# A nanobody against a DUF1292 domain-containing protein

The target was a DUF1292 domain-containing protein from Bacillaceae, or one domain of it: MKNHRYLLKDDFQAEDLAEDLKVQLEVNRFDNYTITPVASRNELIVQVPDAAGDLEDTVDQFMVDYHKGKMLE

The starting binder was a 119-residue nanobody: EVQLVESGGGVVQPGGSLRLSCAASGFTFSNYAMSWVRQAPGKGPEWVSSILPVSGIAMYADSVKGRFTISRDNSKNTLYLQMNSLRPEDTALYYCAKDLGRGGEFERSSQGTLVTVSS

Predicted structure:
Amino acid sequence: MKNHRYLLKDDFQAEDLAEDLKVQLEVNRFDNYTITPVASRNELIVQVPDAAGDLEDTVDQFMVDYHKGKMLE
Amino acid sequence: EVQLVESGGGVVQPGGSLRLSCAASGFTFSNYAMSWVRQAPGKGPEWVSSILPVSGIAMYADSVKGRFTISRDNSKNTLYLQMNSLRPEDTALYYCAKDLGRGGEFERSSQGTLVTVSS
């Protein structure tokens, strides 16, 4: 499992955006991930399997679209 | 089958307003981000606005910020675009698109609704 930590732009609330991401991954039938909003830091933490390239790309594109956030690590 | 049917286009003078609608069927509307895209004569498609399905966060191209408002009514499976302060450069075929959530992949109608802004 790999952890991706995204700092969100101020326009986005972590809890709200987490629900949008969750729905997006569900409709595309991805599994074996965890989305954790951290409201105190305005971050999303996304845990993905080590060999989950399509899932990682989908999450990265979701965050890059419209400048929702940027990955910190 | 996915169907997106746009309406509300027409001819309007500069400074005028129009409200576009997009009736959606064949999918769970409330699960998908939706977008408006426009294509002016002789040009490529241009993203106008998007709205997220759960949060309802709206996003706009710089060229339309402050003039256009995207909204959705999930109970009616309908997407809207309120266009105010219209300019001649807003003249285009407008269509809605369902965002598939796969890196810019989306489904769109082939029809669209024509907006003409001219004096």

Numbering is sequential along each chain and follows no antibody scheme. All structures and binding effects described here were computed, not measured.

The site was largely helical. Binder Asn31 and Tyr32, in the first complementarity-determining region (CDR1), covered target Val27, with Asn31 also reaching target Val23. CDR2 gathered around target Asp20 and extended to target Asp16, Tyr66 and the loop residue Phe12. CDR3 made backbone hydrogen bonds to target Asn28.

## 1. Asn31Val, Arg102Pro and Gly103Arg

Binder Asn31 lay against target Val23 and Val27. In CDR3, Arg102 rested on target Asn28 and Gly103 grazed target Gln61. With these mutations, the binder likely ranked above the starting design, and it became the current lead.

Val31 kept both valine contacts, Pro102 brushed target Asp65, and Arg103 met target Val64 while forming a salt bridge to Asp65. A better hydrophobic match and the new charge pair may both have helped, but neither was isolated.

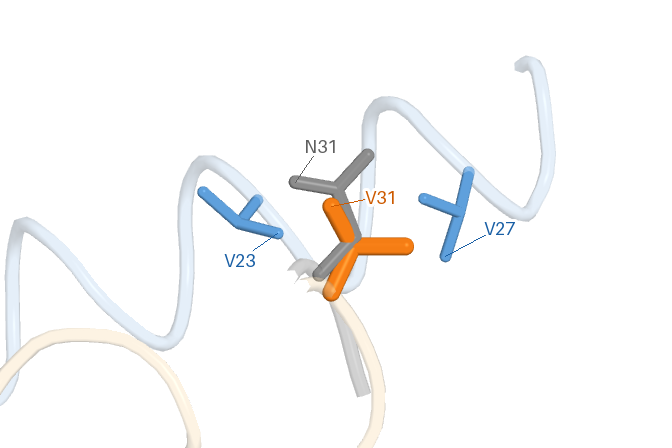
Asn31Val beside target Val23 and Val27, with the old side chain gray, the new one orange and target residues blue. In every panel, a dashed line is a polar contact in that particular model; the text follows the consensus of the predictions, so the two can differ.

## 2. Met59Gln and Asp99Glu

Binder Met59, at the end of CDR2, touched target Asp65 and Tyr66, while Asp99 in CDR3 had no lasting contact. If adopted, these mutations were expected to roughly match the current lead, which was retained.

Gln59 kept both partners. Pro102 gained target Gln61 and Phe62, while Arg103 gained target Gln61 but lost its salt bridge. These changes may have offset each other.

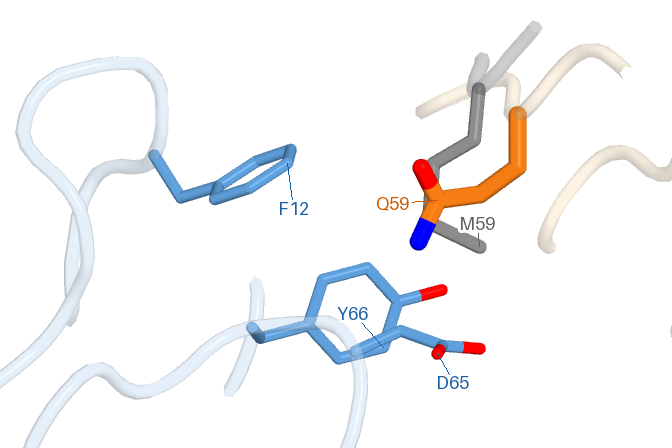
Met59Gln with target Phe12, Asp65 and Tyr66.

## 3. Pro53Thr, Ser55Asp and Ile57Met

In CDR2, Pro53 grazed target Asp20. Ser55 touched target Asp16 and hydrogen-bonded to Asp20 through backbone and side chain, and Ile57 lay on target Phe12 and Leu17. Modelling placed the variant far below the current lead.

No reliable binding geometry emerged. Asp55 would bring negative charge beside two target aspartates, a plausible cause, although the other mutations may have contributed.

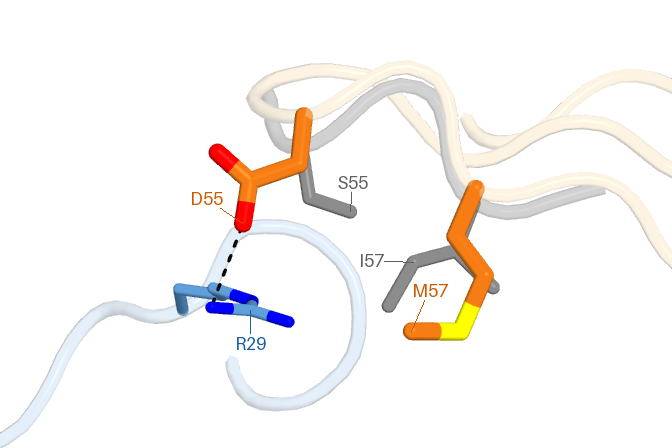
Ile57Met and Ser55Asp with target Arg29, the old binder overlaid on the new pose.

## 4. Val31Phe and Ile57Arg

Binder Val31 covered target Val23 and Val27, and Ile57 met target Phe12 and Leu17. On this prediction, the mutations would have made binding much weaker.

The binder could not be placed with confidence. Phenylalanine may have been too bulky for the valine patch, or arginine ill suited to its nonpolar neighbours.

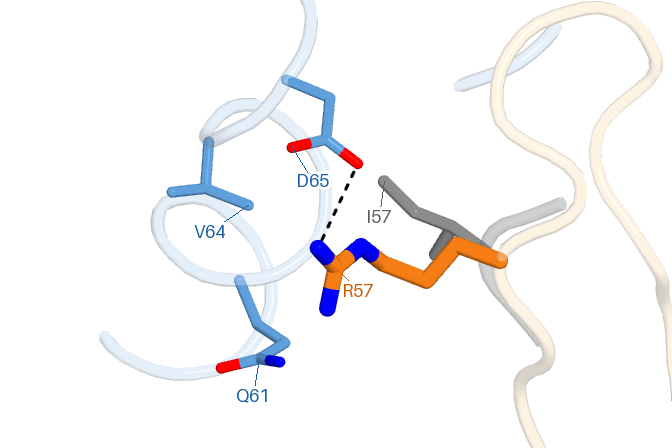
Ile57Arg with target Gln61, Val64 and Asp65, the old binder overlaid on the new pose.

## 5. Ile57Thr and Glu107Asp

Binder Ile57 rested on target Phe12 and Leu17, whereas Glu107 in CDR3 had no regular partner. Upon mutation, the complex was predicted to form more readily, and this variant became the current lead.

Thr57 kept target Phe12 but gave up Leu17, and binder Asp107 remained unengaged. A smaller, partly polar residue may suit position 57, but the contacts did not explain the gain or show which mutation produced it.

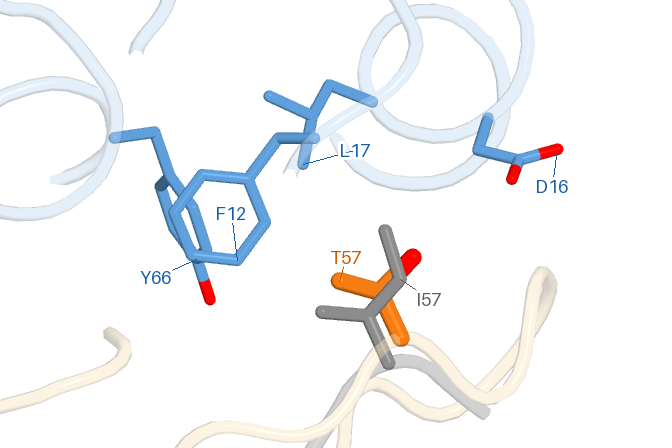
Ile57Thr with target Phe12, Asp16, Leu17 and Tyr66.

## 6. Val31Asp, Thr57Ile and Leu100Val

Binder Val31 lay on target Val23 and Val27, and Thr57 on target Phe12. Leu100 in CDR3 by now had no persistent contact. Relative to the current lead, the mutations seemed in the model to strongly disfavor complex formation.

The binder shifted, Asp31 retained only target Val27, and Arg103 lost its salt bridge. Ile57 still met target Phe12, and Val100 stayed unengaged. Since earlier leads had accommodated Ile57, a charge against the hydrophobic patch was the likelier culprit.

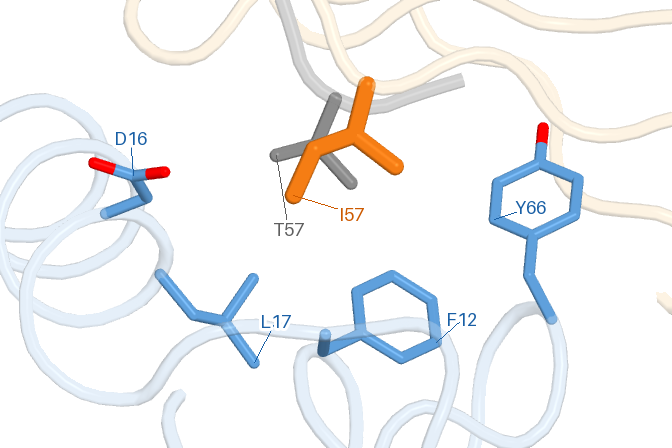
Thr57Ile with target Phe12, Asp16, Leu17 and Tyr66.

## 7. Val31Met, Gly56Thr and Pro102Ile

Binder Val31 covered the two target valines, Gly56 in CDR2 skimmed target Asp20, and Pro102 now rested on target Asp65. The calculation put this variant far below the current lead.

Its placement was uncertain. Replacing glycine and proline could have reshaped two loops, and methionine might have overfilled the valine patch; these effects could not be separated.

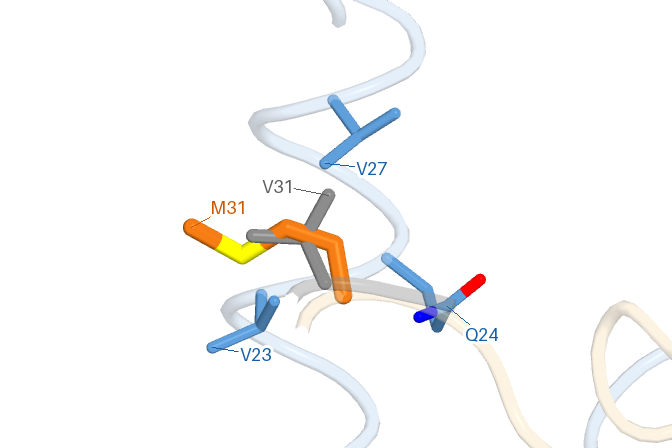
Val31Met with target Val23, Gln24 and Val27.

## 8. Leu52Gln, Val54Asn and Ser55Tyr

In CDR2, Leu52 touched target Asp20, Phe62 and Tyr66. Val54 lay against target Glu19, Asp20 and Val23, Ser55 lay against target Asp16, and both hydrogen-bonded to Asp20. As predicted, binding would have been much weaker with these mutations.

No dependable complex was obtained. Two amides replaced nonpolar packing groups and a large ring replaced a compact hydrogen-bond donor, any of which could have disrupted the fit.

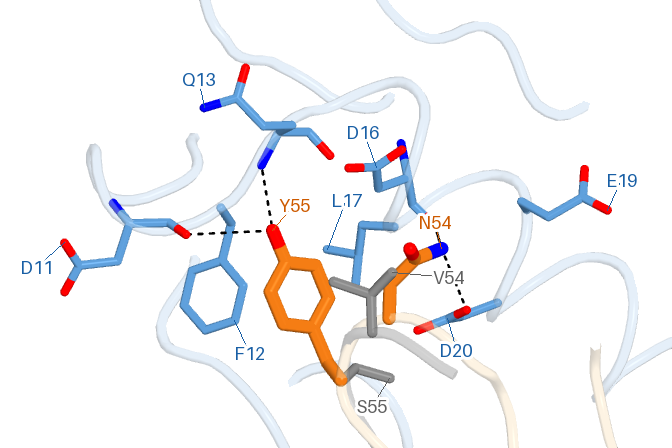
Ser55Tyr and Val54Asn near target Phe12, Asp16, Glu19 and Asp20, the old binder overlaid on the new pose.

## 9. Leu100Gln

Binder Leu100, in CDR3, had no stable contact with the target. Upon its mutation to glutamine, the modelled complex formed more readily, and the variant became the current lead.

Gln100 had no stable contact either, so the interface offered no direct explanation. A polar side chain may have been better solvated or favored a useful loop conformation.

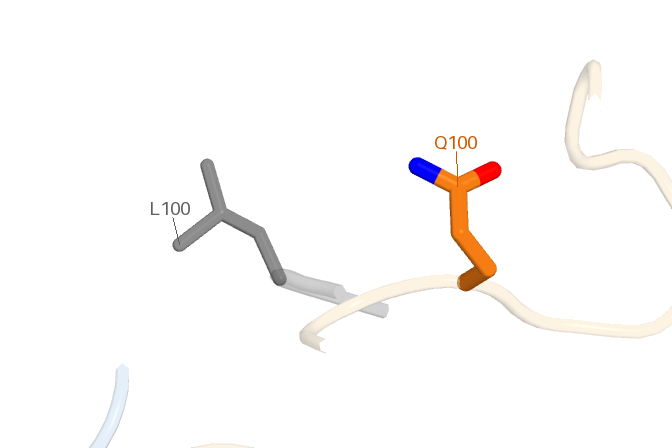
Leu100Gln, the old binder overlaid on the new pose, with no target residue near enough to draw.

## 10. Met59Trp and Arg103Leu

Binder Met59 touched target Phe12, Asp65 and Tyr66, while Arg103 lay on target Val64 and paired with Asp65. Had these mutations gone ahead, the current lead would have been by far the better predicted binder.

Trp59 kept target Phe12 and Tyr66, but Leu103 only grazed target Asp65. Leu52 also lost target Phe62, and Pro102 lost target Asp65. Removing the salt bridge may have mattered, but variant 2 had tolerated its loss, so the wider loss of packing probably contributed.

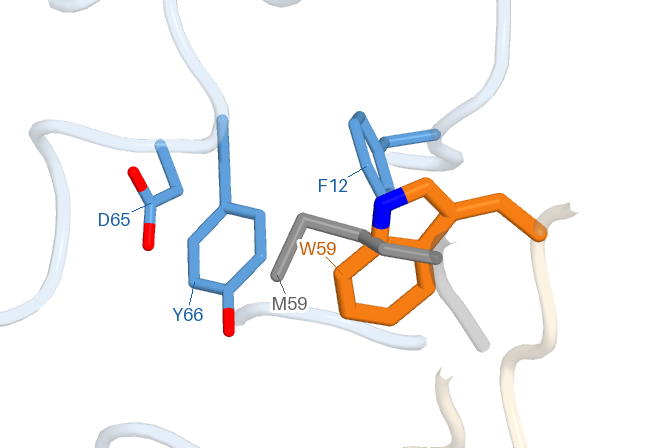
Met59Trp with target Phe12, Asp65 and Tyr66.

## 11. Leu52Pro

Binder Leu52 spanned target Asp20, Phe62 and Tyr66. Relative to the current lead, proline was predicted to strongly disfavor complex formation.

The model found no convincing placement. Proline lacks leucine's reach and constrains the backbone, so it probably sacrificed the aromatic contacts, distorted CDR2, or both.

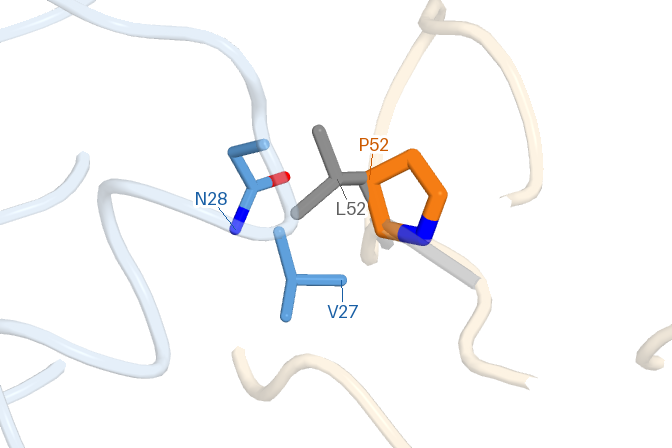
Leu52Pro with target Val27 and Asn28, the old binder overlaid on the new pose.

## 12. Pro102Arg

Binder Pro102 rested on target Asp65. With the original arginine restored, the binder likely ranked alongside the current lead, which kept its proline.

Arg102 also lay against target Asp65, without forming a salt bridge. The position appeared tolerant, suggesting that the gain in variant 1 owed more to the other mutations, although the background had since changed.

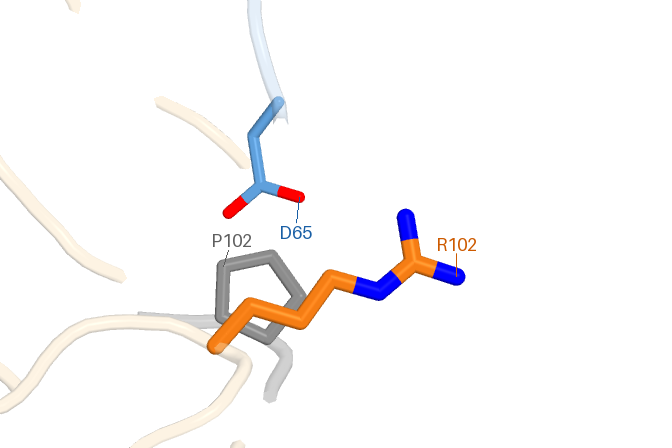
Pro102Arg with target Asp65.

## 13. Val54Lys and Ala58Met

Binder Val54 touched target Asp20 and Val23 and made a backbone hydrogen bond to Asp20. Ala58, further along CDR2, brushed target Phe12. Modelling ranked the variant far below the current lead.

No trustworthy geometry resulted. Despite the nearby acidic residues, lysine may have replaced valine's compact packing poorly, though Met58 could also have been responsible.

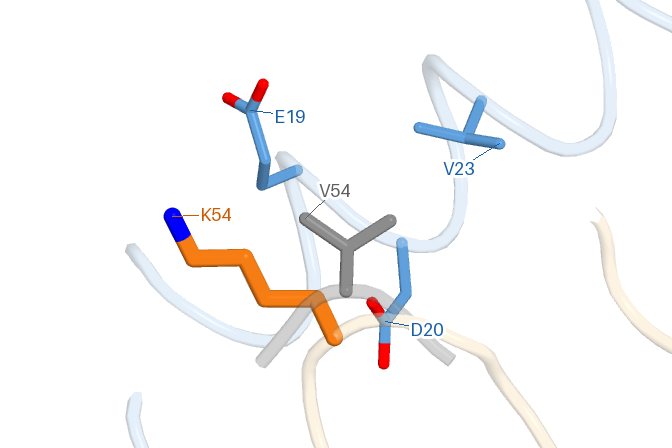
Val54Lys with target Glu19, Asp20 and Val23.

## 14. Pro53Arg and Thr57Asn

Binder Pro53 lightly touched target Asp20, and Thr57 lay on target Phe12. On this prediction, the pair would have greatly weakened binding.

The new contacts could not be assigned reliably. Proline may have helped shape CDR2, and asparagine lacks the methyl group that threonine can offer an aromatic ring.

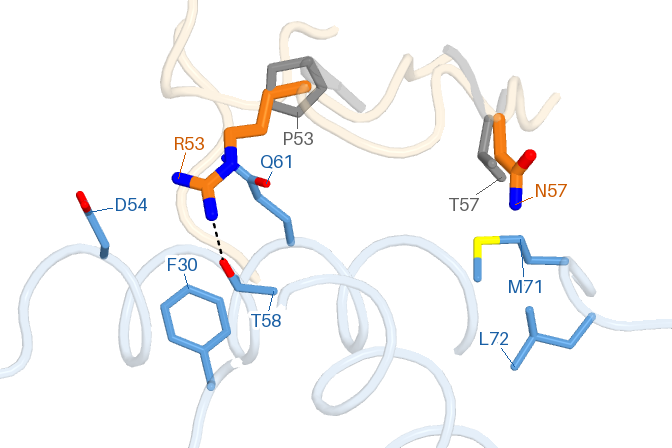
Pro53Arg and Thr57Asn with target residues including Phe30, Asp54, Thr58 and Gln61, the old binder overlaid on the new pose.

## 15. Leu52Asp

Binder Leu52 sat against target Asp20, Phe62 and Tyr66. Upon mutation to aspartate, the complex was expected to form far less readily.

The binder had no well-defined position. Repulsion from target Asp20 was plausible, but uncharged proline had also fared badly, pointing to lost leucine packing as a shared cause.

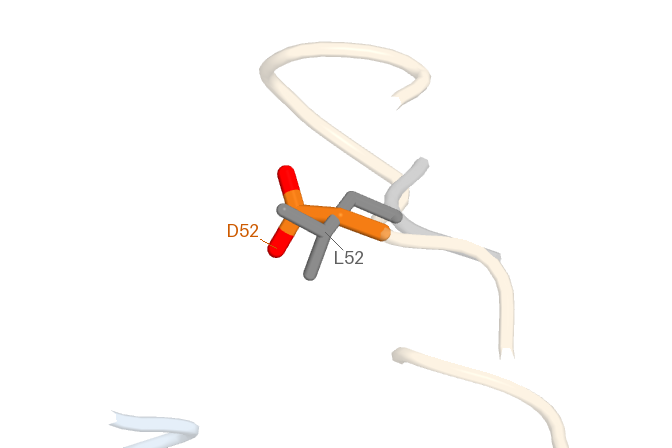
Leu52Asp, the old binder overlaid on the new pose, with no target residue within drawing range.

## 16. Val31Leu, Ser55Thr and Arg103Gly

Binder Val31 covered the target valines, Ser55 touched target Asp16 and hydrogen-bonded to Asp20, and Arg103 engaged target Val64 and Asp65. Compared with the current lead, the mutations seemed by computation to disfavor the complex heavily.

No credible arrangement was found. Glycine removed the side chain that supplied packing and a salt bridge, while even modest enlargements at 31 and 55 might have caused crowding.

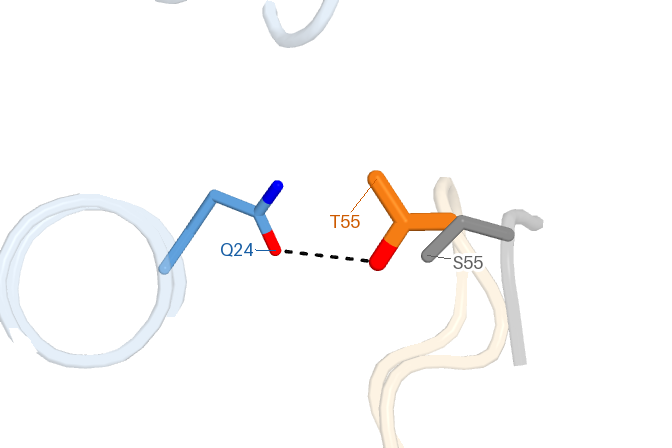
Ser55Thr with target Gln24, the old binder overlaid on the new pose.

## 17. Gly56Ile

Binder Gly56 made only glancing contact with target Asp20. With isoleucine there, the binder was predicted to rank far below the current lead.

Its placement was unresolved. Glycine permits backbone angles that branched residues resist, so it probably supported the CDR2 turn. Variant 7, which included Thr56, was consistent with this reading.

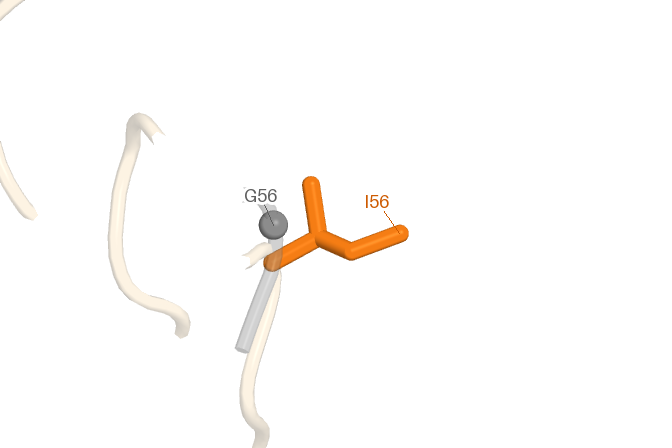
Gly56Ile, with no target residue close enough to show.

## 18. Pro53His, Ser55Lys and Met59Ala

Binder Pro53 grazed target Asp20, Ser55 engaged target Asp16 and Asp20, and Met59 touched target Phe12, Asp65 and Tyr66. If these mutations were made, the current lead was expected to remain much the better binder.

The binder shifted. His53 touched target Val23 and made a backbone hydrogen bond to Asp20, Lys55 formed salt bridges with target Asp16 and Glu19, and Ala59 met target Asp11 and Phe12. Pro102 traded target Asp65 for Phe12 and Tyr66, Leu52 lost target Phe62, and Arg103 lost target Val64. The new charge pairs apparently could not repay the lost serine bonds and packing.

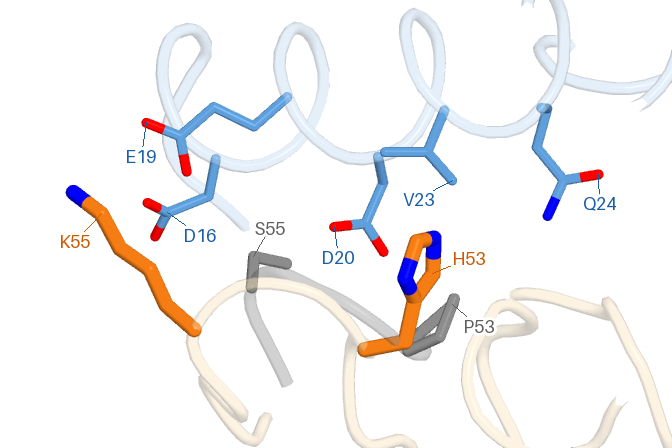
Ser55Lys and Pro53His with target Asp16, Glu19, Asp20, Val23 and Gln24.

## The final design and the target's preferences

The best design overall was variant 9: EVQLVESGGGVVQPGGSLRLSCAASGFTFSVYAMSWVRQAPGKGPEWVSSILPVSGTAMYADSVKGRFTISRDNSKNTLYLQMNSLRPEDTALYYCAKDQGPRGEFDRSSQGTLVTVSS

It carried Asn31Val, Ile57Thr, Leu100Gln, Arg102Pro, Gly103Arg and Glu107Asp. It was predicted to bind far better than the starting design, through a confidently modelled interface.

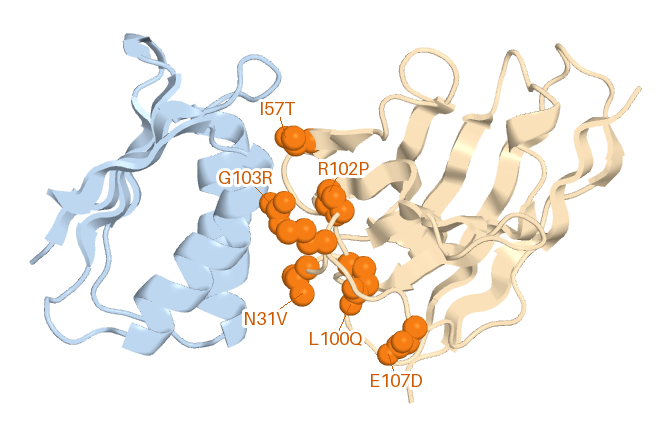
The final complex, with the target pale blue, the binder pale orange and side chains differing from the start as orange spheres.

The predictions favored a compact CDR2 around target Asp20: Leu52 reaching target Phe62 and Tyr66, Val54 and Ser55 supplying hydrogen bonds, and Gly56 probably permitting the turn. Single mutations supported Leu52 and Gly56, whereas the case for Pro53, Val54 and Ser55 rested on combined changes.

Around this core, they favored a small hydrophobic residue at binder position 31, beside Tyr32, for the target's valine patch, along with Thr57 on target Phe12 and Arg103 against target Val64 and Asp65. Binder position 59 appeared to accept a flexible methionine or glutamine against target Tyr66, and position 102 took proline or arginine. Glutamine was preferred to leucine at 100 despite having no lasting contact.

The predictions argued against replacing Leu52 or Gly56 and, less directly, against charge or added bulk at 31 and 53 to 55 and the removal of Arg103. Although the site was acidic, every variant that added positive charge to CDR2 was predicted to bind much worse.